Reading a designed minibinder against a DUF5615 domain-containing protein, one mutation at a time

The target is a DUF5615 domain-containing protein from Armatimonadota bacterium, and the binder is a 69-residue minibinder. Everything said here about structure and binding comes from computer prediction; none of it has been measured in a laboratory.

Target sequence: MQILADHCVPVATIEALRAAGLTVHRLADVAGASMADARVAELAASRGWLLLTADRDFRLGVTYHRRQHPGVVLLRDVQTHRDAVHRRLVRLLRRPPKRLASGIAVVDRRSCRLTRTG

Starting binder sequence: QPFDYSRFTEEALARLFNRYLDVELSAREAARILKRWLRQNPGDAEARELILSFLEFFRRSEIEEYRPQ

Here is the predicted structure of the unmutated complex.
């Protein structure tokens, strides 16, 4: 699995994922300094990369609900509850469920939640 | 703090989606708000297209706790 981390993902989070053996691409390293959020989602999907971001833009939903994709993980509370969020995130991504593909996961201080589509 | 869902805006949609993902709002409740927005915006084709796409998403999706192995 390969992961695209957008600009809102803390460096510490990227480091935790890499330390767990996951391949993480930083948006700045792949697309340069500036790319619109809609194009970030398109880039991740076209590369077959899971998108890791904080959900601050409804346009993510527009892009991802209309196409097949490797998955989206949205972070909550990562600035205030870093260790709990990192543990949940690592556990999710080291052995991702099949339904994460074309799905949206939310990881926060208390839970991991996942969409189920029919 | 209640947010004003009386009219469609891109901000209102973003807040609605985030509340669904945080399980503060059910898919059914979100769909009711989206249907209200459709009725209130008959002449705005772009808004209607966006609202309808999210209606389809909410109709097909549930969000539930997942415990990684």
């Amino acid at each position: 699995m390969q992961i695209l981390a957008d600009h809102c993902v803390p460096v510490a989070t990227i480091e935790a994922l890499r330390a767990a053996g996951l391949t993480v691409h930083r948006l700045a390293d792949v697309a340069g300094a500036s790319m619109a959020d809609a194009r970030v989602a398109e880039l991740a999907a076209s590369r077959g990369w899971l998108l890791l971001t904080a959900d601050r833009d409804f346009r993510l939903g527009v892009t991802y609900h209309r196409r097949q994709h490797p998955g989206v993980v949205l972070l909550r509370d990562v600035q205030t509850h870093r260790d709990a969020v990192h543990r949940r995130l690592v556990r999710l991504l080291r052995r991702p469920p099949k339904r994460l593909a074309s799905g949206i996961a939310v990881v926060d201080r208390r839970s991991c939640r996942l969409t189920r589509t029919g | 703090q209640p947010f004003d869902y009386s009219r469609f805006t891109e901000e209102a949609l973003a807040r609605l989606f985030n509340r669904y993902l945080d399980v503060e709002l059910s898919a059914r409740e979100a769909a009711r708000i989206l249907k209200r927005w459709l009725r209130q915006n008959p002449g705005d084709a772009e808004a209607r297209e966006l609202i309808l796409s999210f209606l389809e998403f909410f109709r097909r999706s549930e969000i539930e706790e997942y415990r990684p192995q």

The starting design sits on an arginine-rich face of the target, using two helices and a strand. On its first helix, Glu10 forms a salt bridge with the target's Arg59, Phe17 packs on Gly61 and Ile104, Asn18 hydrogen-bonds to Arg76, Leu21 packs on Ile104, and Asp22 forms salt bridges with Arg76 and Arg113. On its third helix, Ser53, Phe54 and Phe57 cover the target's Gly61, Val62, His65 and Arg66. The strand that follows pairs with the target's edge through Glu62 and Glu64, whose side chains also reach Arg99 and Arg116. Tyr66 and Pro68 finish the contact around Leu92.

The first variant is p.Phe57Leu. Phe57, on the binder's third helix, packs on the target's His65. The mutation is expected to reduce affinity greatly, so the starting design remains the best design so far. No reliable placement is predicted, so there are no new contacts to read. Leucine is greasy but has no aromatic ring to lay against His65, which may be the reason.

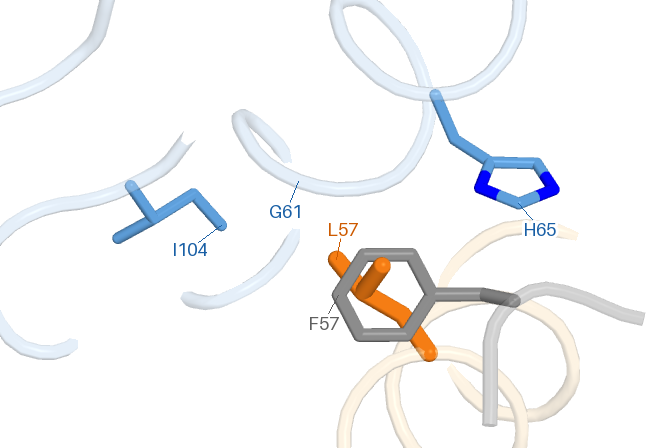
Binder mutation p.Phe57Leu, with the old side chain in gray, the new one in orange and the target's Gly61, His65 and Ile104 in blue. These views use one predicted model apiece and draw its polar contacts as dashes; the text goes by what most predictions agree on, which may be fewer bonds.

Next comes p.Ala14Gly/p.Phe17Asp/p.Glu49Lys/p.Glu64Val. Ala14 has no lasting contact and Glu49 only grazes the target's Arg66, but Phe17 packs on Gly61 and Ile104, and Glu64 bridges Arg99 and Arg116 while its backbone pairs with Leu114. Together the four are expected to reduce affinity greatly, and they are dropped. The interface is not predicted with confidence. A likely factor is charge: valine cannot answer the two arginines as glutamate does.

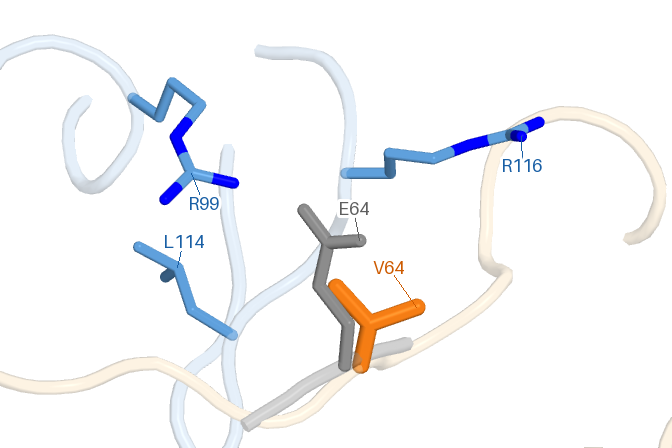
Binder mutation p.Glu64Val, shown with the target's Arg99, Leu114 and Arg116.

The variant p.Asp22Glu keeps the charge and lengthens the side chain by one carbon. Asp22, on the first helix, forms salt bridges with the target's Arg76 and Arg113. Even this small mutation is expected to reduce affinity greatly, and the starting design stays in place. Without a dependable pose the contacts cannot say why, though the extra length may fit poorly between two arginines.

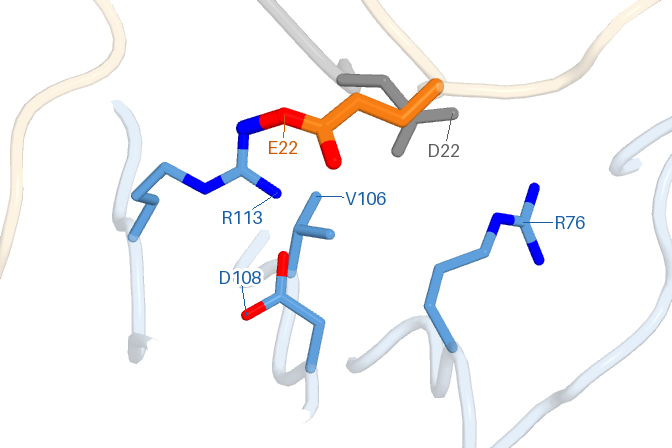
Binder mutation p.Asp22Glu, shown with the target's Arg76, Val106, Asp108 and Arg113.

In p.Glu10Asp/p.Asn18Tyr, both mutations are on the first helix, where Glu10 forms a salt bridge with the target's Arg59 and Asn18 hydrogen-bonds to Arg76. A large drop in affinity is expected, and the pair is not kept. Asp10 loses its salt bridge, perhaps because it is shorter. Tyr18 keeps the bond to Arg76 and adds packing on Arg56 and Leu74, but Phe17 leaves Gly61 for Phe58 and Val62, and Ser53 loses His65. The two mutations cannot be judged separately.

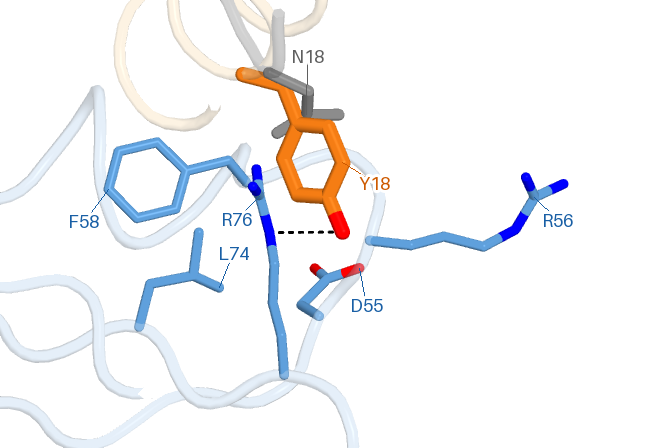
Binder mutation p.Asn18Tyr, shown with the target's Asp55, Arg56, Phe58, Leu74 and Arg76.

The variant p.Asp44Asn lies in a binder loop, where Asp44 has no steady contact with the target. This mutation is expected to enhance affinity, and it is carried forward as the best design so far. Asn44 touches nothing on the target either. Elsewhere, Phe17 now packs on the target's Phe58 and Glu49 forms a salt bridge with Arg66, but the contacts do not show how a distant loop residue would bring this about.

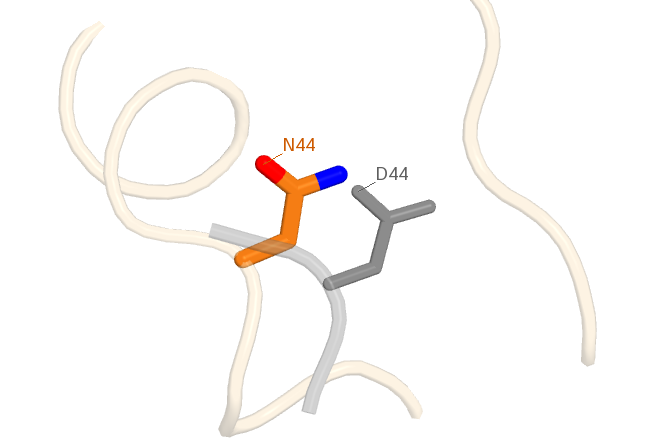
Binder mutation p.Asp44Asn, with no target residue close enough to be drawn.

On that background comes p.Glu10Tyr/p.Arg60His/p.Ile63Asn/p.Gln69Trp. Glu10 now has no steady contact, Arg60 pairs by backbone with the target's Gly118, Ile63 packs on Arg113 and Leu114, and Gln69 lightly meets Arg91. The combination is expected to reduce affinity greatly and is set aside. Trp69 gains packing on Arg88 and Arg91, and Asn63 bonds to Thr115, but His60 loses the Gly118 pairing and Phe57 slips from His65 to Thr117. Polar Asn63 also covers less greasy surface than isoleucine, a plausible part of the loss.

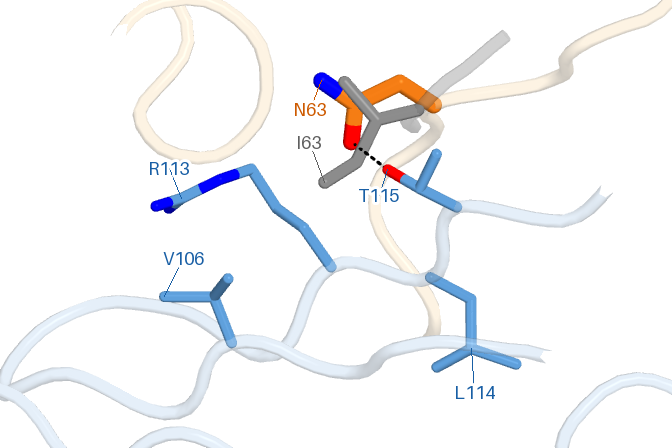
Binder mutation p.Ile63Asn, shown with the target's Val106, Arg113, Leu114 and Thr115.

The variant p.Ser53Asn/p.Phe54Tyr changes neighbors on the third helix. Ser53 hydrogen-bonds to the target's His65 and Arg66, while Phe54 packs on Val62 and His65. The pair is expected to reduce affinity greatly, so the p.Asp44Asn design stands. No trustworthy pose emerges. Both new side chains are larger than the old ones, so crowding is a reasonable guess.

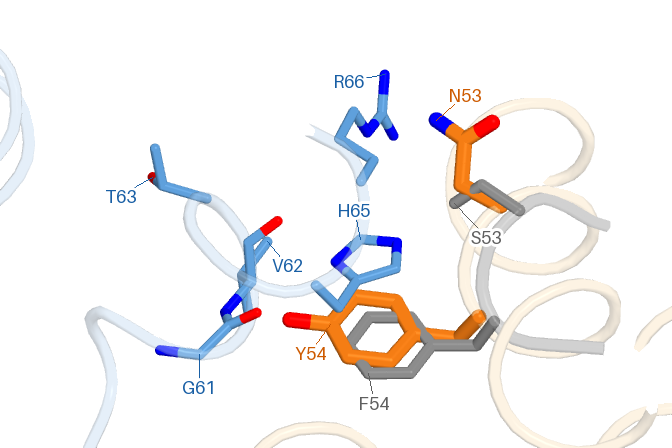
Binder mutations p.Ser53Asn and p.Phe54Tyr, laid onto the earlier design's pose, with the target's Gly61, Val62, Thr63, His65 and Arg66.

Then p.Ala14Leu/p.Glu64Thr. Ala14 packs lightly on the target's Arg59, and Glu64 holds its salt bridges to Arg99 and Arg116 along with the backbone pairing to Leu114. Affinity is expected to be enhanced, and both mutations are kept. Leu14 reaches Val62 as well as Arg59, and Phe17 adds His65. Thr64 gives up the salt bridges but keeps a hydrogen bond to Arg99 and the backbone pairing. The larger greasy surface of leucine may be what helps, although the two mutations are not separated.

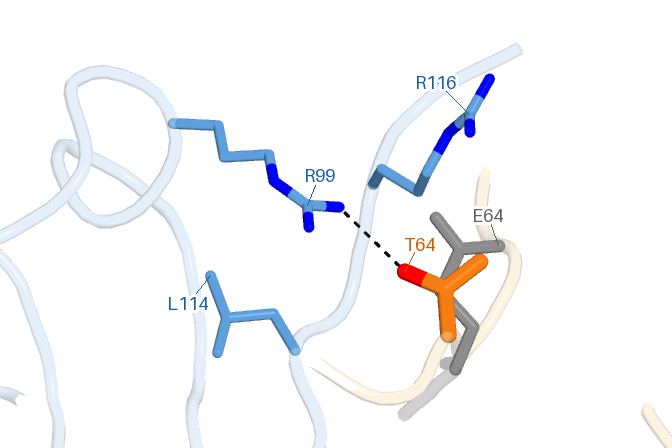
Binder mutation p.Glu64Thr, shown with the target's Arg99, Leu114 and Arg116.

The variant p.Phe17Glu/p.Asn18Phe alters adjacent residues of the first helix. Phe17 packs on the target's Phe58, Gly61 and His65; the side chain of Asn18 hydrogen-bonds to Arg76 and to the backbone of Asp57. A large loss of affinity is expected, and neither mutation is kept. Glu17 only bonds to His65, and Phe18 packs on Arg56, Asp57 and Leu74 without any hydrogen bond. Leu14, Leu21 and Val23 each lose a contact too. The exchange seems to put charge where grease is wanted and grease where polarity is wanted.

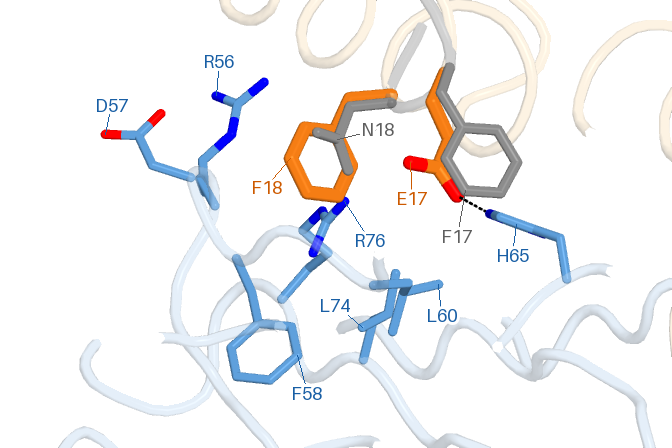
Binder mutations p.Phe17Glu and p.Asn18Phe, shown with the target's Arg56, Asp57, Phe58, Leu60, His65, Leu74 and Arg76.

In p.Asn18Phe/p.Ile63Glu, the same Asn18 contacts are at stake, together with the packing of Ile63 on the target's Arg113. This is also expected to reduce affinity greatly, and the best design so far is unchanged. The prediction gives no firm pose. Phenylalanine cannot make the side-chain hydrogen bonds that asparagine makes, which may contribute.

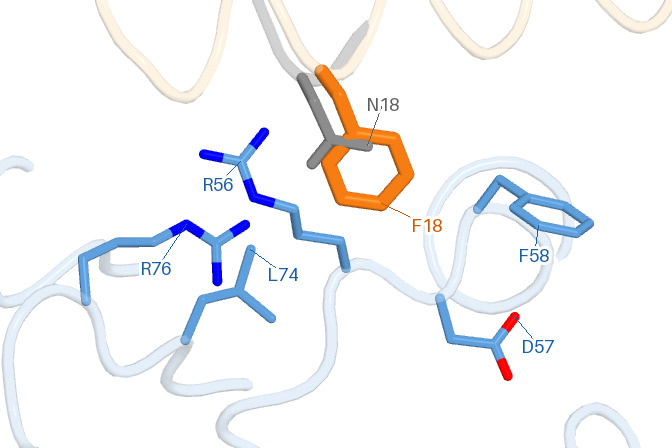
Binder mutation p.Asn18Phe, shown with the target's Arg56, Asp57, Phe58, Leu74 and Arg76.

A bulkier set follows: p.Phe17Trp/p.Ser53Trp/p.Ile63His/p.Thr64Trp. Phe17 covers the target's Phe58, Gly61 and His65, Ser53 bonds to His65, Ile63 packs on Arg113, and Thr64 bonds to Arg99. Affinity is expected to fall greatly, and the set is discarded. Trp17 moves to Ile104, Trp53 to Val62, and His63 merely brushes Leu114 and Thr115. Trp64 does pack on Pro97, Arg99 and Leu114, but Leu14 loses Arg59 and Val62. Three tryptophans at once probably need more room than the interface offers.

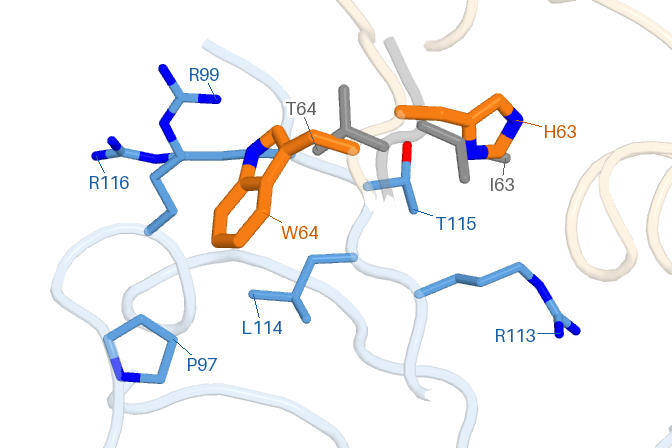
Binder mutations p.Ile63His and p.Thr64Trp, shown with the target's Pro97, Arg99, Arg113, Leu114, Thr115 and Arg116.

The next variant is p.Tyr20Phe/p.Val23Gly/p.Arg60Lys/p.Thr64Glu. Tyr20 has no steady contact, Val23 packs on the target's Arg113, Arg60 pairs by backbone with Gly118, and Thr64 bonds to Arg99. The group is expected to enhance affinity and becomes the best design so far. Glu64 regains its salt bridges with Arg99 and Arg116, the likeliest contributor on charge grounds. Ile63 spreads onto Leu114 and Thr115, Lys60 keeps the Gly118 pairing, and Phe20 and Gly23 make only slight contact. No single mutation can claim the gain.

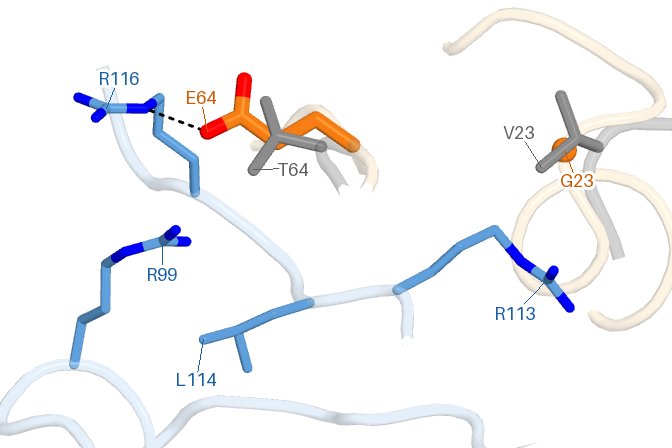
Binder mutations p.Val23Gly and p.Thr64Glu, shown with the target's Arg99, Arg113, Leu114 and Arg116.

Now p.Glu49Gln/p.Phe57Gln/p.Glu62Arg/p.Pro68Ala. Glu49 forms a salt bridge with the target's Arg66, Phe57 packs on His65, Glu62 pairs by backbone with Arg116, and Pro68 packs on Arg91 and Leu92. The four are expected to reduce affinity greatly and are not carried forward. Gln49 loses Arg66, Gln57 hardly meets His65, and Ala68 keeps only Arg91. Arg62 retains its backbone pairing but sits close to Arg116, where like charges should repel.

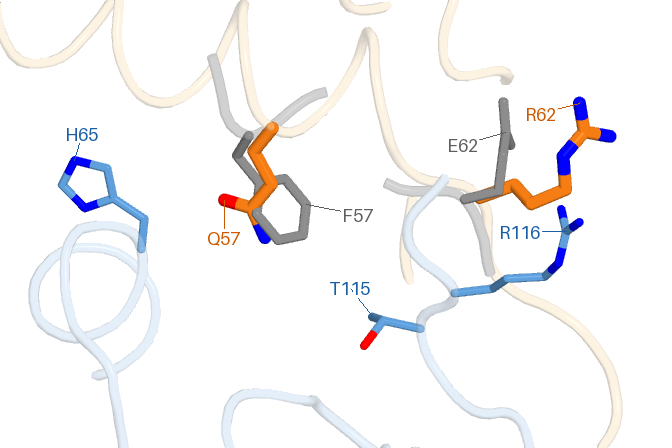
Binder mutations p.Phe57Gln and p.Glu62Arg, shown with the target's His65, Thr115 and Arg116.

The variant p.Asn18Asp/p.Phe54Glu/p.Ser61Asp/p.Glu64Ile touches three working positions: Asn18 with its bonds to the target's Asp57 backbone and Arg76, Phe54 on Val62 and His65, and Glu64 on Arg99 and Arg116. Ser61 just grazes Arg116 and Thr117. Affinity is expected to drop greatly, and the previous design is retained. No pose can be relied on. Placing a charged Glu54 against Val62 is one probable cost among several.

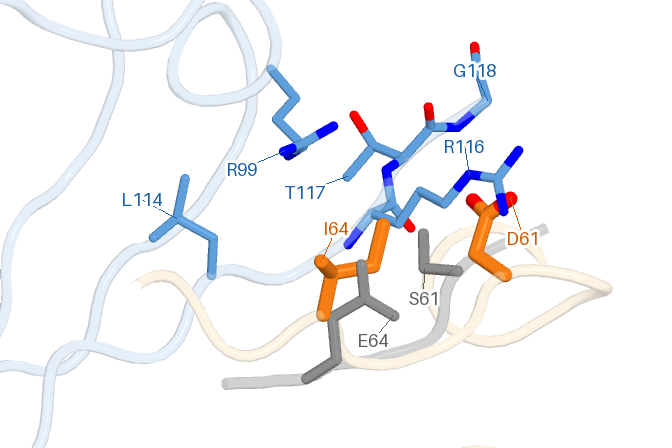
Binder mutations p.Ser61Asp and p.Glu64Ile, shown with the target's Arg99, Leu114, Arg116, Thr117 and Gly118.

In p.Phe17Tyr/p.Leu21Ala, Phe17 starts on the target's Phe58, Gly61 and His65, and Leu21 on Phe58 and Ile104, with its backbone bonded to Arg113. A large reduction in affinity is expected, and the pair is rejected. Tyr17 still packs on Phe58 and His65, and even bonds to His65. Ala21 keeps the backbone bond but loses all its packing, and Ser53 lets go of His65. The missing greasy surface at 21 looks the more obvious cost, though the mutations are not isolated.

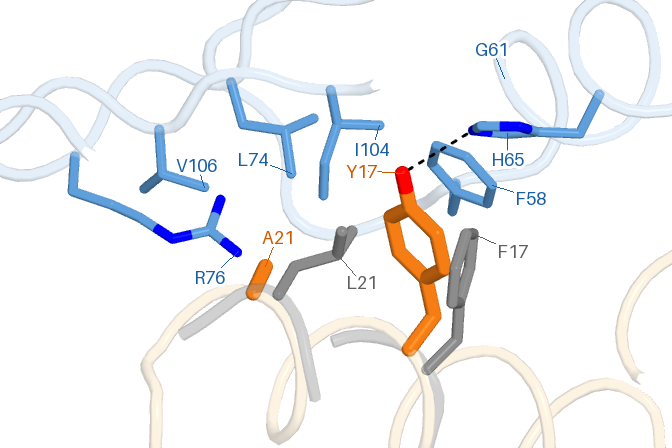
Binder mutations p.Phe17Tyr and p.Leu21Ala, shown with the target's Phe58, Gly61, His65, Leu74, Arg76, Ile104 and Val106.

The variant p.Phe57Pro returns alone to the position that packs on the target's His65. It is expected to reduce affinity greatly, so Phe57 stays. Pro57 packs on Tyr64 instead, while Phe17 loses both Phe58 and His65 and Leu14 loses Val62. Like leucine and glutamine, proline lacks the aromatic ring, which fits all three results here.

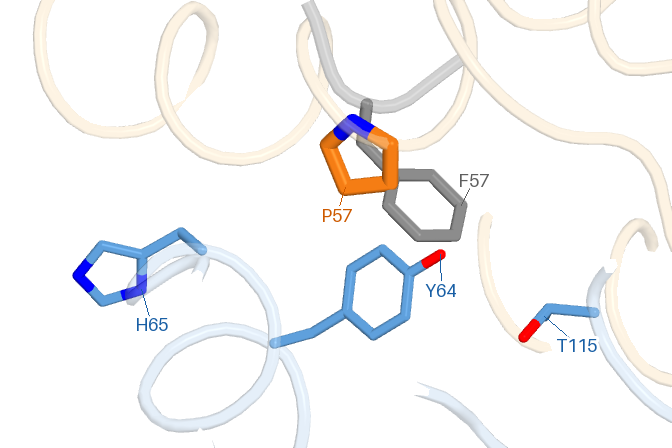
Binder mutation p.Phe57Pro, shown with the target's Tyr64, His65 and Thr115.

Also tested alone is p.Ser53Gln. Ser53 hydrogen-bonds to the target's His65 and packs on His65 and Arg66. The mutation is expected to reduce affinity, clearly though less severely than p.Phe57Pro, and serine is kept. Gln53 still packs on His65 and bonds to it through its backbone, but Leu14 loses Arg59 and Val62, and Phe17 loses His65. The longer side chain may be pushing its neighbors out of place.

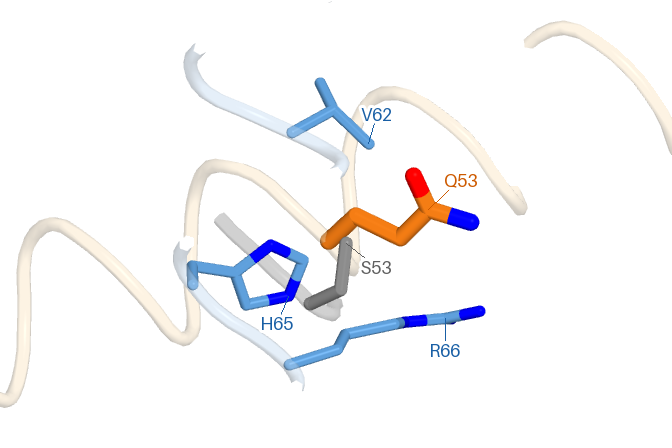
Binder mutation p.Ser53Gln, shown with the target's Val62, His65 and Arg66.

Then p.Leu50Gln/p.Lys60Pro/p.Ile63Leu/p.Tyr66Trp. Leu50 skims the target's Val62 and His65, Lys60 pairs by backbone with Gly118, Ile63 packs on Arg113, Leu114 and Thr115, and Tyr66 packs on Leu92, Pro97, Cys112 and Leu114. Together they are expected to reduce affinity greatly, and none is adopted. The pose is too uncertain to interpret. Proline is poorly suited to backbone hydrogen bonding, which may matter at position 60.

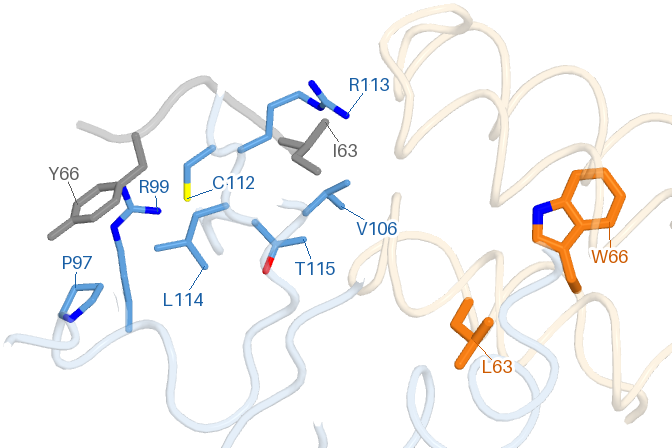
Binder mutations p.Ile63Leu and p.Tyr66Trp, laid onto the earlier design's pose, with the target's Pro97, Arg99, Val106, Cys112, Arg113, Leu114 and Thr115.

The overall best is therefore the design that gained p.Tyr20Phe/p.Val23Gly/p.Arg60Lys/p.Thr64Glu. Relative to the start it carries p.Ala14Leu/p.Tyr20Phe/p.Val23Gly/p.Asp44Asn/p.Arg60Lys, with Glu64 back to its original identity, and it is expected to enhance affinity greatly.

Final binder sequence: QPFDYSRFTEEALLRLFNRFLDGELSAREAARILKRWLRQNPGNAEARELILSFLEFFRKSEIEEYRPQ

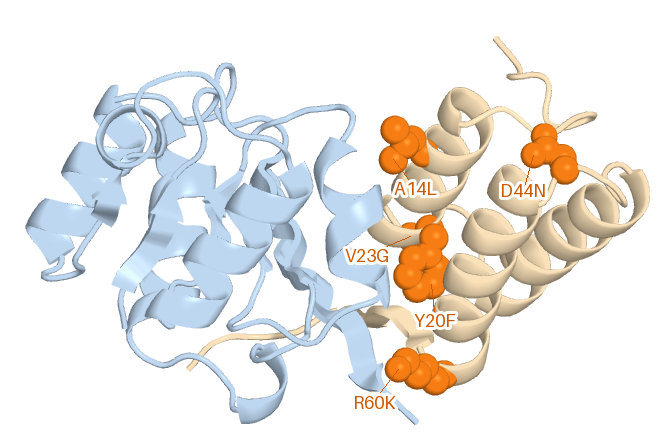
The whole final complex, with the target in pale blue, the binder in pale orange and the side chains that differ from the start as orange spheres.

What does this target want from a binder? The predictions favor a greasy, aromatic patch over its Phe58, Gly61, Val62 and His65, framed by acidic groups for its arginines. The firmest lessons come from mutations tested alone. Position 57 favors phenylalanine, since leucine and proline both cost a great deal. Position 22 favors aspartate, and even glutamate is a poor substitute. Position 53 favors small, polar serine over longer glutamine.

Other lessons rest on combinations and are less certain. Phenylalanine is favored at 17 and 54, leucine at 21, isoleucine at 63 and asparagine at 18, because every variant replacing them fares much worse, always in company. Leucine at 14 arrives with a gain, shared with Thr64. At 64, glutamate suits Arg99 and Arg116; threonine appears in one improved design, while valine, tryptophan and isoleucine appear only in poor ones. Glu49 faces Arg66 and seems worth keeping. Position 60 needs its backbone pairing with Gly118, which lysine and arginine both allow. Tyr66 and Pro68 cover the region around Leu92, but each is changed only once, within a group.

The predictions advise against adding positive charge beside the target's arginines, putting charged side chains in the greasy patch, or crowding the third helix. Asn44 is a reminder that a residue away from the interface can also matter, even when the contacts do not explain how.